The starting design was a 76-residue minibinder that lay against a UbiC transcription regulator-associated domain-containing protein from Companilactobacillus paralimentarius. All structures and binding outcomes here are computational predictions, and none comes from an experiment.

Target sequence: MNLETAREVPSLIKKQLQLRGDESLWKLERLRLGNGEPLTHEEIYLQKRFVPDLTKENAATSLFKMIEKNISIAYASQELEAVILEGKVSELLKSKPGEPTFLAHTTSYSADGYPVLHDESYYRSDKYSFHNILYRHH

Starting binder sequence: GYRLDFVVTPIENGYRLDVTVTGIDPDEDLTAYADSIEDAIREAAEIAPRLALRVMRERGIAPEDLRVFVDVRILN

Predicted complex (target, then binder):
Amino acid sequence: MNLETAREVPSLIKKQLQLRGDESLWKLERLRLGNGEPLTHEEIYLQKRFVPDLTKENAATSLFKMIEKNISIAYASQELEAVILEGKVSELLKSKPGEPTFLAHTTSYSADGYPVLHDESYYRSDKYSFHNILYRHH
Amino acid sequence: GYRLDFVVTPIENGYRLDVTVTGIDPDEDLTAYADSIEDAIREAAEIAPRLALRVMRERGIAPEDLRVFVDVRILN
Repeated sequence: MNLETAREVPSLIKKQLQLRGDESLWKLERLRLGNGEPLTHEEIYLQKRFVPDLTKENAATSLFKMIEKNISIAYASQELEAVILEGKVSELLKSKPGEPTFLAHTTSYSADGYPVLHDESYYRSDKYSFHNILYRHH
Repeated sequence: GYRLDFVVTPIENGYRLDVTVTGIDPDEDLTAYADSIEDAIREAAEIAPRLALRVMRERGIAPEDLRVFVDVRILN
């Protein structure tokens, strides 16, 4: 778990968040576990003005609750791609070298279409499971 | 490509996700549940890879050739 002021924001993320260039951003990194095993590595960017009171503690458990005090999330758009993990993220996920994972690029928006946060998340394909109940409707 | 459309509706004890999957042979409308908006968005990102893996296995598509798009709408 890491929370810091973003110092070098990739140009793609600046574009996705529609930044003017002078905004102060949080950068949040989270490793999500399932039964003690790494499942997901998240890298999240959002403007500090949406969550000025963000801390490592509430960012780990309550990020969207903190955001929703100031701005409501109305929709999200995601694109998934398969990637081969190497380096730091692969080590954090305890994945086997060369195994494909899914990278999800997610932008979450207010009802007015304003981008509120952007999430780059890596999902471990060999350990992933559904934890919900699915009902089929015909 | 393949597309998943999620409509997230508040219910008494959380949120219901109604999922429409486009581009996979059987028409399927799926239902899932989440405890929070954050969890609903995460469940959407978790459901999509599982469906993608099923399609890749059934149709022999390499992972790098798969294109999956997900939209999540959250209702009041």

The binder's third strand paired with a target strand, with Val68, Val70, Val72 and Ile74 forming backbone hydrogen bonds to the target's Leu80, Gln78, Ala76 and Ala74, respectively. Alongside it, the binder's first helix covered a largely hydrophobic surface running from the target's Phe64 to Phe102 and reached residues near the target's C-terminus. Each step changed the parent sequence, meaning the best binder so far, and was compared with it.

## Step 1: Glu38 to Trp

Glu38, in the binder's helix, formed a salt bridge with the target's Arg30 and rested against its Phe64. With Trp there, predicted binding was much weaker, and no reliable complex emerged. Losing the charge pair, forcing in a bulky ring, or both may have been responsible.

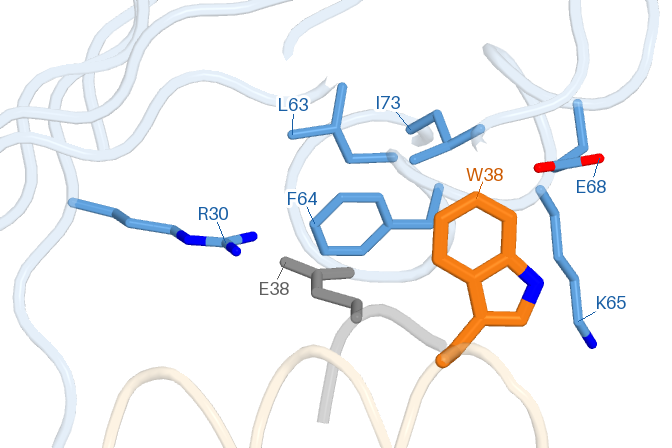
Glu38 to Trp beside the target's Arg30 and Phe64, with the old side chain gray, the new one orange and target residues blue. The close-ups each come from a single predicted structure, whose polar contacts are dashed; only those that persist from model to model count as bonds in the text.

## Step 2: Ala32 to Leu

Ala32, early in the helix, touched the target's Asn132. Replacing it with Leu left predicted binding about the same. The longer side chain met the target's Leu134 instead, while the binder's Thr31 lost its hydrogen bond to the target's His137, so gains and losses may have cancelled.

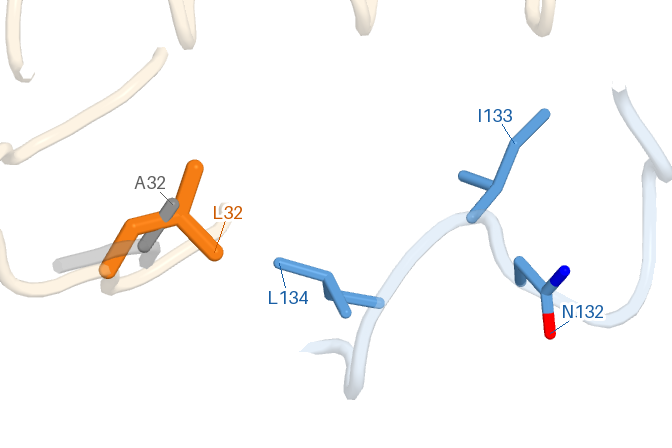
Ala32 to Leu, with the target's Asn132, Ile133 and Leu134.

## Step 3: Ala44 to Arg and Glu46 to Gln

In the middle of the helix, Ala44 grazed the target's Gln78, while Glu46 lay against the target's Tyr123 and Tyr128 and hydrogen-bonded to the latter. The pair of changes was computed to be unfavorable, leaving the binder's placement uncertain. Arg may have been too large, or neutral Gln a poorer partner than Glu for this polar patch.

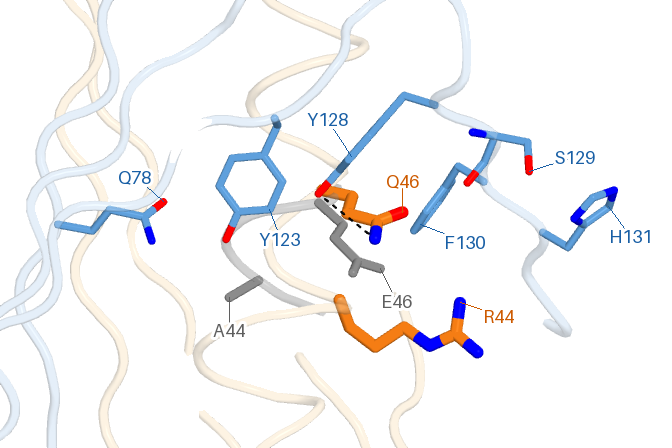
Ala44 to Arg and Glu46 to Gln, with the target's Gln78, Tyr123 and Tyr128.

## Step 4: Thr31 to Glu and Arg50 to Asn

Thr31, near the start of the helix, touched the target's Tyr135, shared a backbone hydrogen bond with it and also bonded to its His137. Farther along, Arg50 leaned on the target's Tyr128 and hydrogen-bonded to its backbone. Predicted binding held steady. Glu31 kept only the backbone bond, and Asn50 just brushed the target's Tyr128 and Phe130, suggesting that the original side chains contributed little.

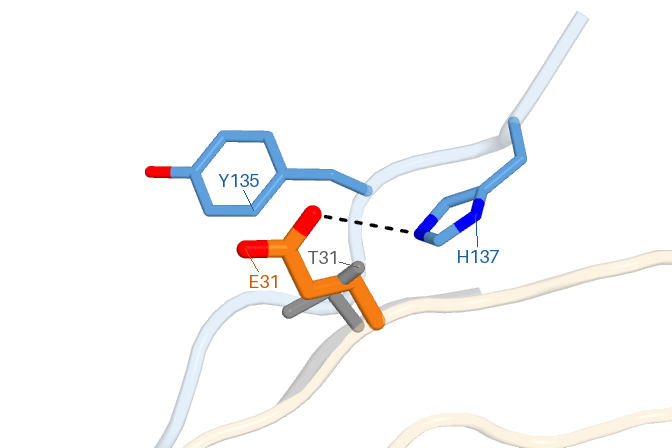
Thr31 to Glu, with the target's Tyr135 and His137.

## Step 5: Glu46 to Asp and Val68 to Tyr

Glu46 reached from the helix to the target's Tyr123 and Tyr128, and Val68, in the third strand, paired with the backbone of the target's Leu80. Together the changes were predicted to impair binding severely, and no dependable pose was found. Asp may have been too short to reach its partners, or Tyr may have crowded the strand pairing.

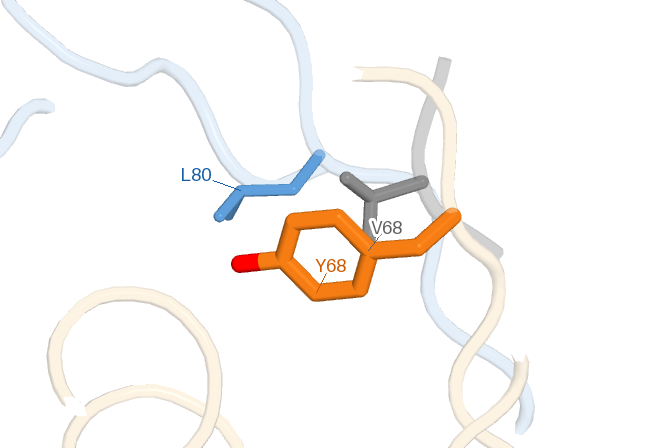
Val68 to Tyr, with the target's Leu80.

## Step 6: Glu28 to Asp

Glu28, in the loop before the helix, lay along the target's Arg136 and formed a salt bridge with it. Shortening it made no real difference to predicted binding. Asp kept the salt bridge, and a flexible loop could probably accommodate either acid.

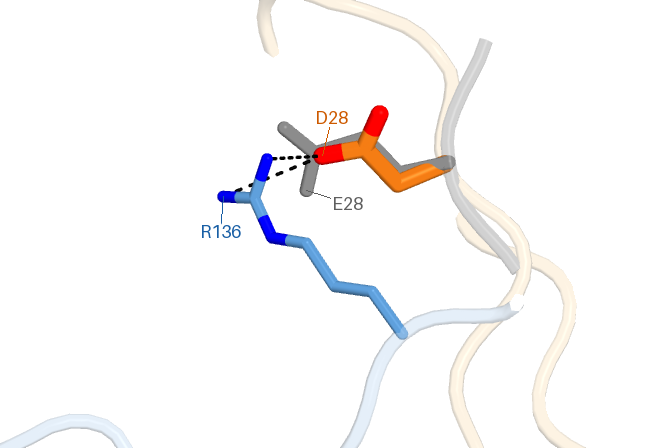
Glu28 to Asp, with the target's Arg136.

## Step 7: Leu30 to Glu and Arg73 to Tyr

The binder's Leu30, at the start of the helix, lightly touched the target's Tyr135 and Arg136. Its Arg73, in the third strand, had similarly slight contact with the target's Ala74 and Tyr75. Predicted binding was stronger, and this variant became the parent sequence.

Glu30 had no lasting target contact, while Tyr73 settled against the target's Tyr75. The pose shifted, bringing the binder's Asp71 against that same tyrosine with a hydrogen bond, and its Arg67 into a salt bridge with the target's Glu79. The binder's Thr31 lost the target's His137, and its Ala52 lost the target's Phe102. The new seating may explain the gain, but neither change could be credited alone.

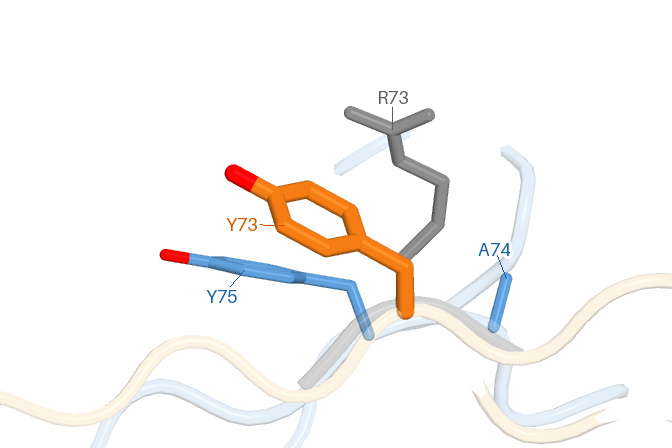
Arg73 to Tyr, with the target's Ala74 and Tyr75.

## Step 8: Tyr73 to Phe

The binder's Tyr73 rested on the target's Tyr75. Removing its hydroxyl was computed to be neutral. Phe made the same ring contact, so the hydroxyl appeared dispensable.

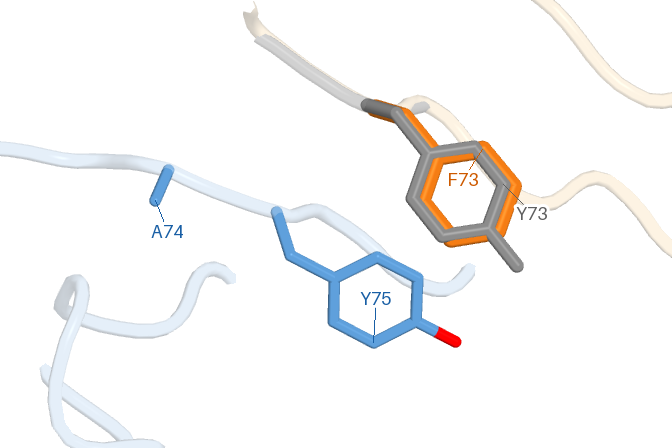
Tyr73 to Phe, with the target's Ala74 and Tyr75.

## Step 9: Arg67 to Gln

Arg67, in the third strand, formed a salt bridge with the target's Glu79 and touched its Glu81. Predicted binding was essentially unchanged with Gln, although it held neither contact. The salt bridge probably added little, as is common when water competes for both charges.

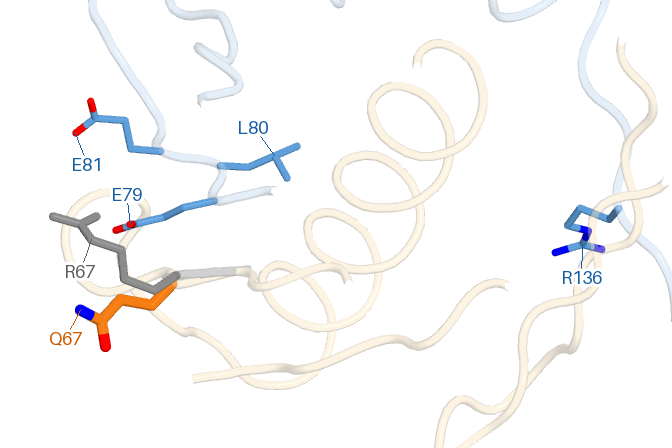
Arg67 to Gln, with the target's Glu79 and Glu81.

## Step 10: Ala45 to Tyr and Phe69 to Leu

Ala45 faced the target's Tyr123 from the helix, and Phe69 lay over the target's Glu79 from the third strand. This combination was computed to be strongly unfavorable.

Tyr45 reached the target's Ala76 and Thr106 and made hydrogen bonds involving its Gln78, Ser108 and Tyr123, while Leu69 only skimmed the target's Gln78. The pose shifted, and despite some other new contacts, the binder's Ile37 lost the target's Phe64 and its Ile41 lost the target's Ala76 and Gln78. The large tyrosine may have levered the helix out of place, though losing the Phe69 ring could also have mattered.

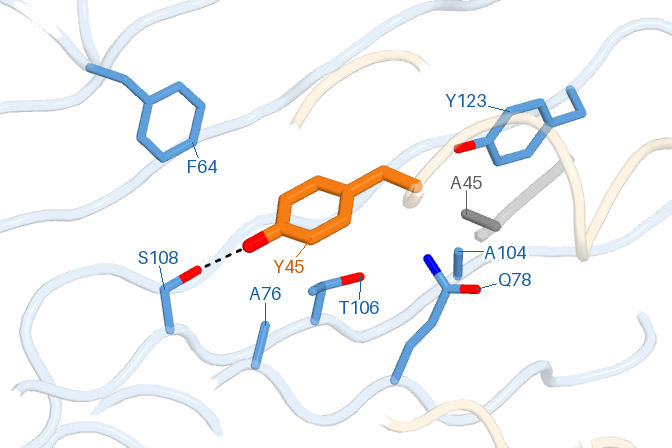
Ala45 to Tyr, with the target's Ala76, Gln78, Thr106, Ser108 and Tyr123.

## Step 11: Glu38 to Lys and Leu53 to Glu

Glu38 paired with the target's Arg30 beside its Phe64, and Leu53, later in the helix, nestled against the target's Phe102 and Ile133. Predicted binding became far weaker, with no trustworthy pose. Lys would put a positive charge next to an arginine, and Glu would put a negative one on a hydrophobic patch. Either could account for the loss.

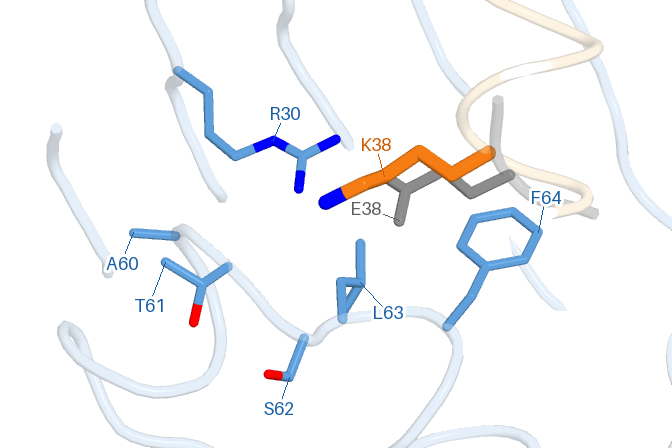
Glu38 to Lys, overlaid on the parent's pose, with the target's Arg30 and Phe64.

## Step 12: Ile41 to Phe and Tyr73 to Pro

Ile41, in the helix, sat against the target's Phe64 and Ala76, with a backbone hydrogen bond to its Gln78. The binder's Tyr73 lay on the target's Tyr75. The changes were predicted to impair binding greatly, and the complex could not be modelled with confidence. Phe may have overfilled the space, and proline, which lacks a backbone NH, may have distorted the pairing strand.

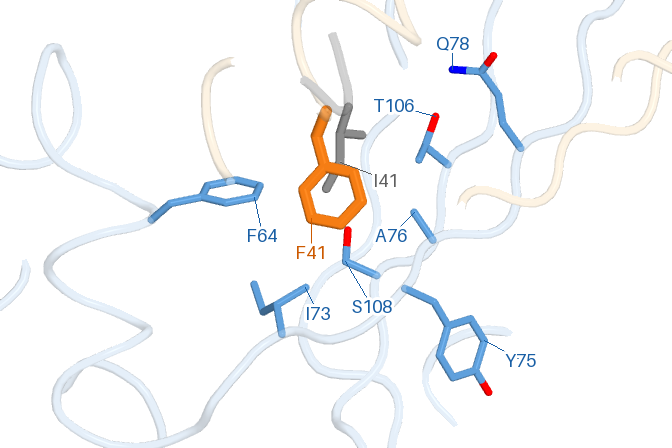
Ile41 to Phe, with the target's Phe64, Ala76 and Gln78.

## Step 13: Pro49 to Met and Arg50 to Pro

Within the helix, Pro49 contacted the target's Leu80, Phe102 and Tyr128, while Arg50 by now only grazed that tyrosine. Predicted binding was much stronger, and the variant was carried forward as the parent sequence.

Met49 kept the old contacts and added the target's Tyr123, whereas Pro50 stayed clear of the target. The binder's Ala52 regained the target's Phe102 and its Met56 met the target's Phe130, although its Ala45 and Val72 no longer nestled against the target's Tyr123 and Ala76, respectively. Long, flexible methionine plausibly filled this aromatic patch better. Moving the proline may also have reshaped the helix, and the two effects were not separated.

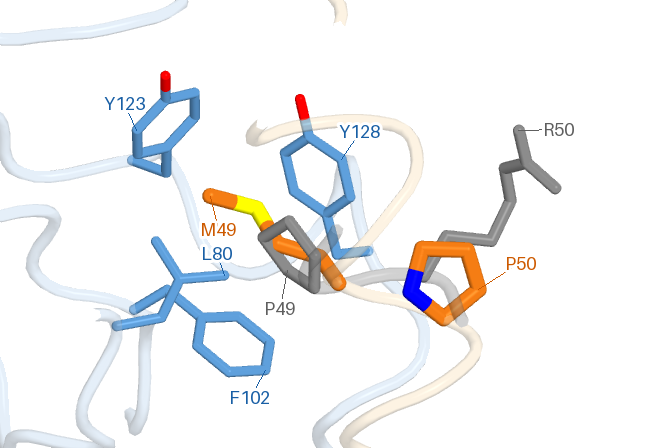
Pro49 to Met and Arg50 to Pro, with the target's Leu80, Phe102, Tyr123 and Tyr128.

## Step 14: Ala48 to Glu and Val72 to Pro

Ala48, in the helix, just reached the target's Leu80, and Val72, in the third strand, paired with the backbone of the target's Ala76. The computed effect was highly unfavorable, and the binder had no well-defined position. Proline cannot donate a backbone hydrogen bond and probably broke the pairing, while Glu may have been poorly suited to a spot beside a leucine.

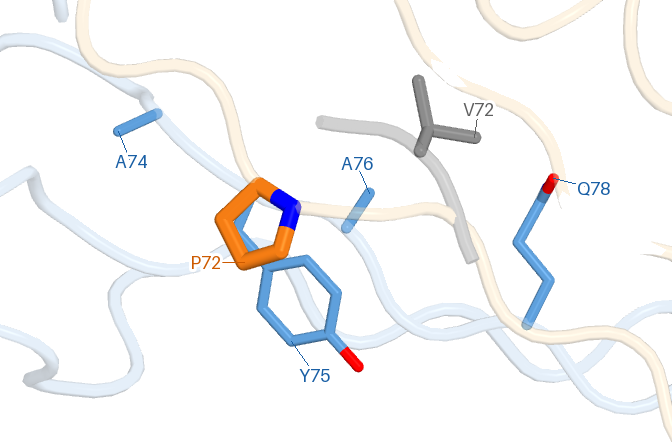
Val72 to Pro, overlaid on the parent's pose, with the target's Ala74, Tyr75, Ala76 and Gln78.

## Step 15: Thr31 to Glu

In this parent sequence, Thr31 had no persistent contact with the target. Changing it to Glu had no appreciable effect on predicted binding. Glu found no partner either, consistent with a position outside the core interface.

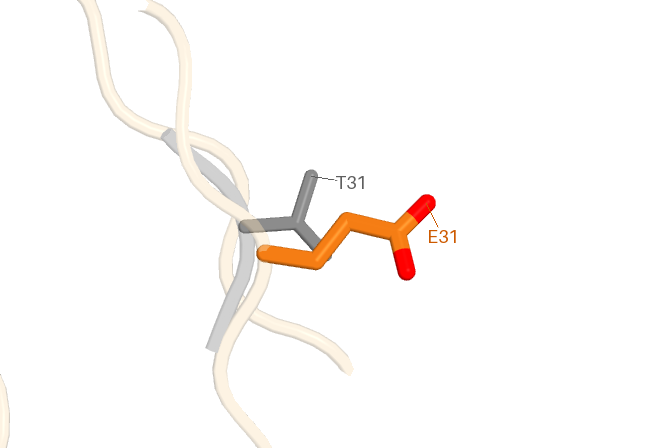
Thr31 to Glu, with no target residue near enough to be drawn.

## Step 16: Thr31 to Glu and Ala32 to Val

Neither of these early helix residues was in regular contact with the target. Predicted binding stayed level with that of the parent sequence. Glu31 remained free and Val32 brushed the target's Arg136. The binder's Asp71 gained a hydrogen bond to the target's Ser77, while its Arg42 and Met56 lost the target's Glu42 and Phe130, respectively, apparently with little net effect.

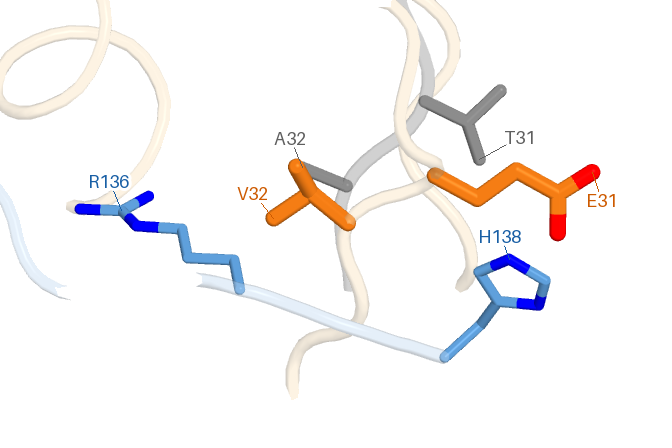
Thr31 to Glu and Ala32 to Val, with the target's Arg136 and His138.

## Step 17: Val7 to Thr and Asp29 to Pro

Val7, in the first strand, and Asp29, in the loop before the helix, both lacked stable target contacts. The changes were predicted neither to improve nor to impair binding. The new residues also stayed off the target, which probably explains the tolerance.

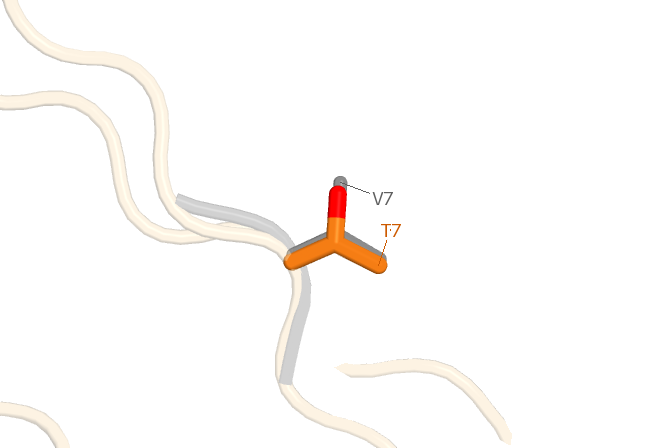
Val7 to Thr, with no target residue within drawing range.

## Step 18: Asp39 to Asn and Tyr73 to Arg

Asp39, in the helix, did not engage the target, while the binder's Tyr73 rested on the target's Tyr75. Computed binding was about the same. Asn39 stayed free, Arg73 only skimmed the target's Ala74 and Tyr75, and the binder's Asp71 gained a hydrogen bond to the target's Ser77. An aromatic ring at binder position 73 thus seemed unnecessary here, which cautions against crediting it with the gain in step 7.

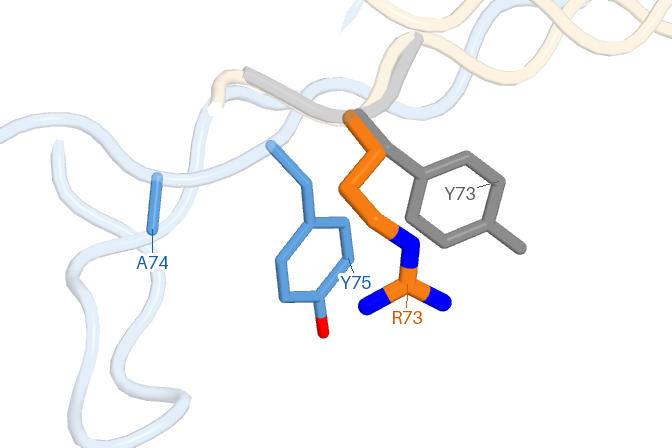
Tyr73 to Arg, with the target's Ala74 and Tyr75.

## Step 19: Ser36 to Ala

Ser36, in the helix, made no sustained contact with the target. The change to Ala was predicted to improve binding and was kept.

Ala36 did not engage the target either. Nearby, however, the binder's Thr31 gained a hydrogen bond to the target's Lys65, and its Ala34 settled against the target's Phe64 and Lys65. The binder's Met56 and Ile74 lost the target's Ile133 and Ile73, respectively. Alanine favors helices more than serine does, so it may have helped indirectly by steadying this stretch.

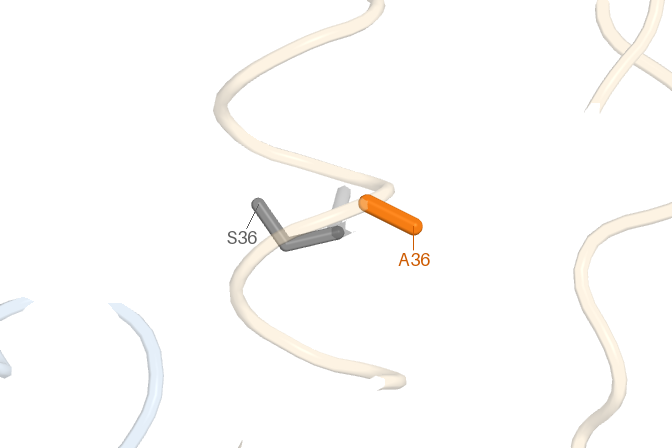
Ser36 to Ala, with no target residue close enough to show.

## The final design and the target's preferences

The best design was the one from step 19, carrying Leu30 to Glu, Ser36 to Ala, Pro49 to Met, Arg50 to Pro and Arg73 to Tyr. Its interface was modelled with confidence, and its predicted binding was much stronger than that of the starting design.

Final binder sequence: GYRLDFVVTPIENGYRLDVTVTGIDPDEDETAYADAIEDAIREAAEIAMPLALRVMRERGIAPEDLRVFVDVYILN

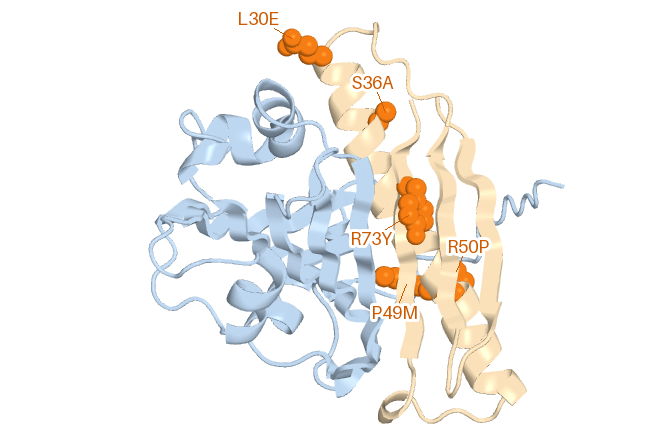
The final complex, with the target pale blue, the binder pale orange and side chains that differ from the start as orange spheres.

The predictions favored an intact binder strand, with positions 68, 70, 72 and 74 pairing along the target's backbone from Leu80 to Ala74. Beside it, they favored a helix presenting nonpolar side chains, with Ala34, Ile37 and Ile41 around the target's Phe64, Met49 among its Leu80, Phe102 and Tyr123, and Ala52 and Leu53 against its Phe102. Acids suited binder positions 38 and 46, which ended in salt bridges with the target's Arg30 and Arg32, respectively. Helix-friendly Ala was preferred to Ser at position 36, while binder positions 28, 31, 32 and 67 tolerated substitution, and position 73 accepted Tyr, Phe or Arg.

The predictions argued against replacing the acid at binder position 38 with a bulky or positive residue. Other things to avoid were seen only in paired changes and are less certain: proline in the pairing strand, larger side chains at binder positions 41, 44, 45 and 68, a shorter or neutral residue at 46, and negative charge at 48 or 53, facing the target's hydrophobic patch.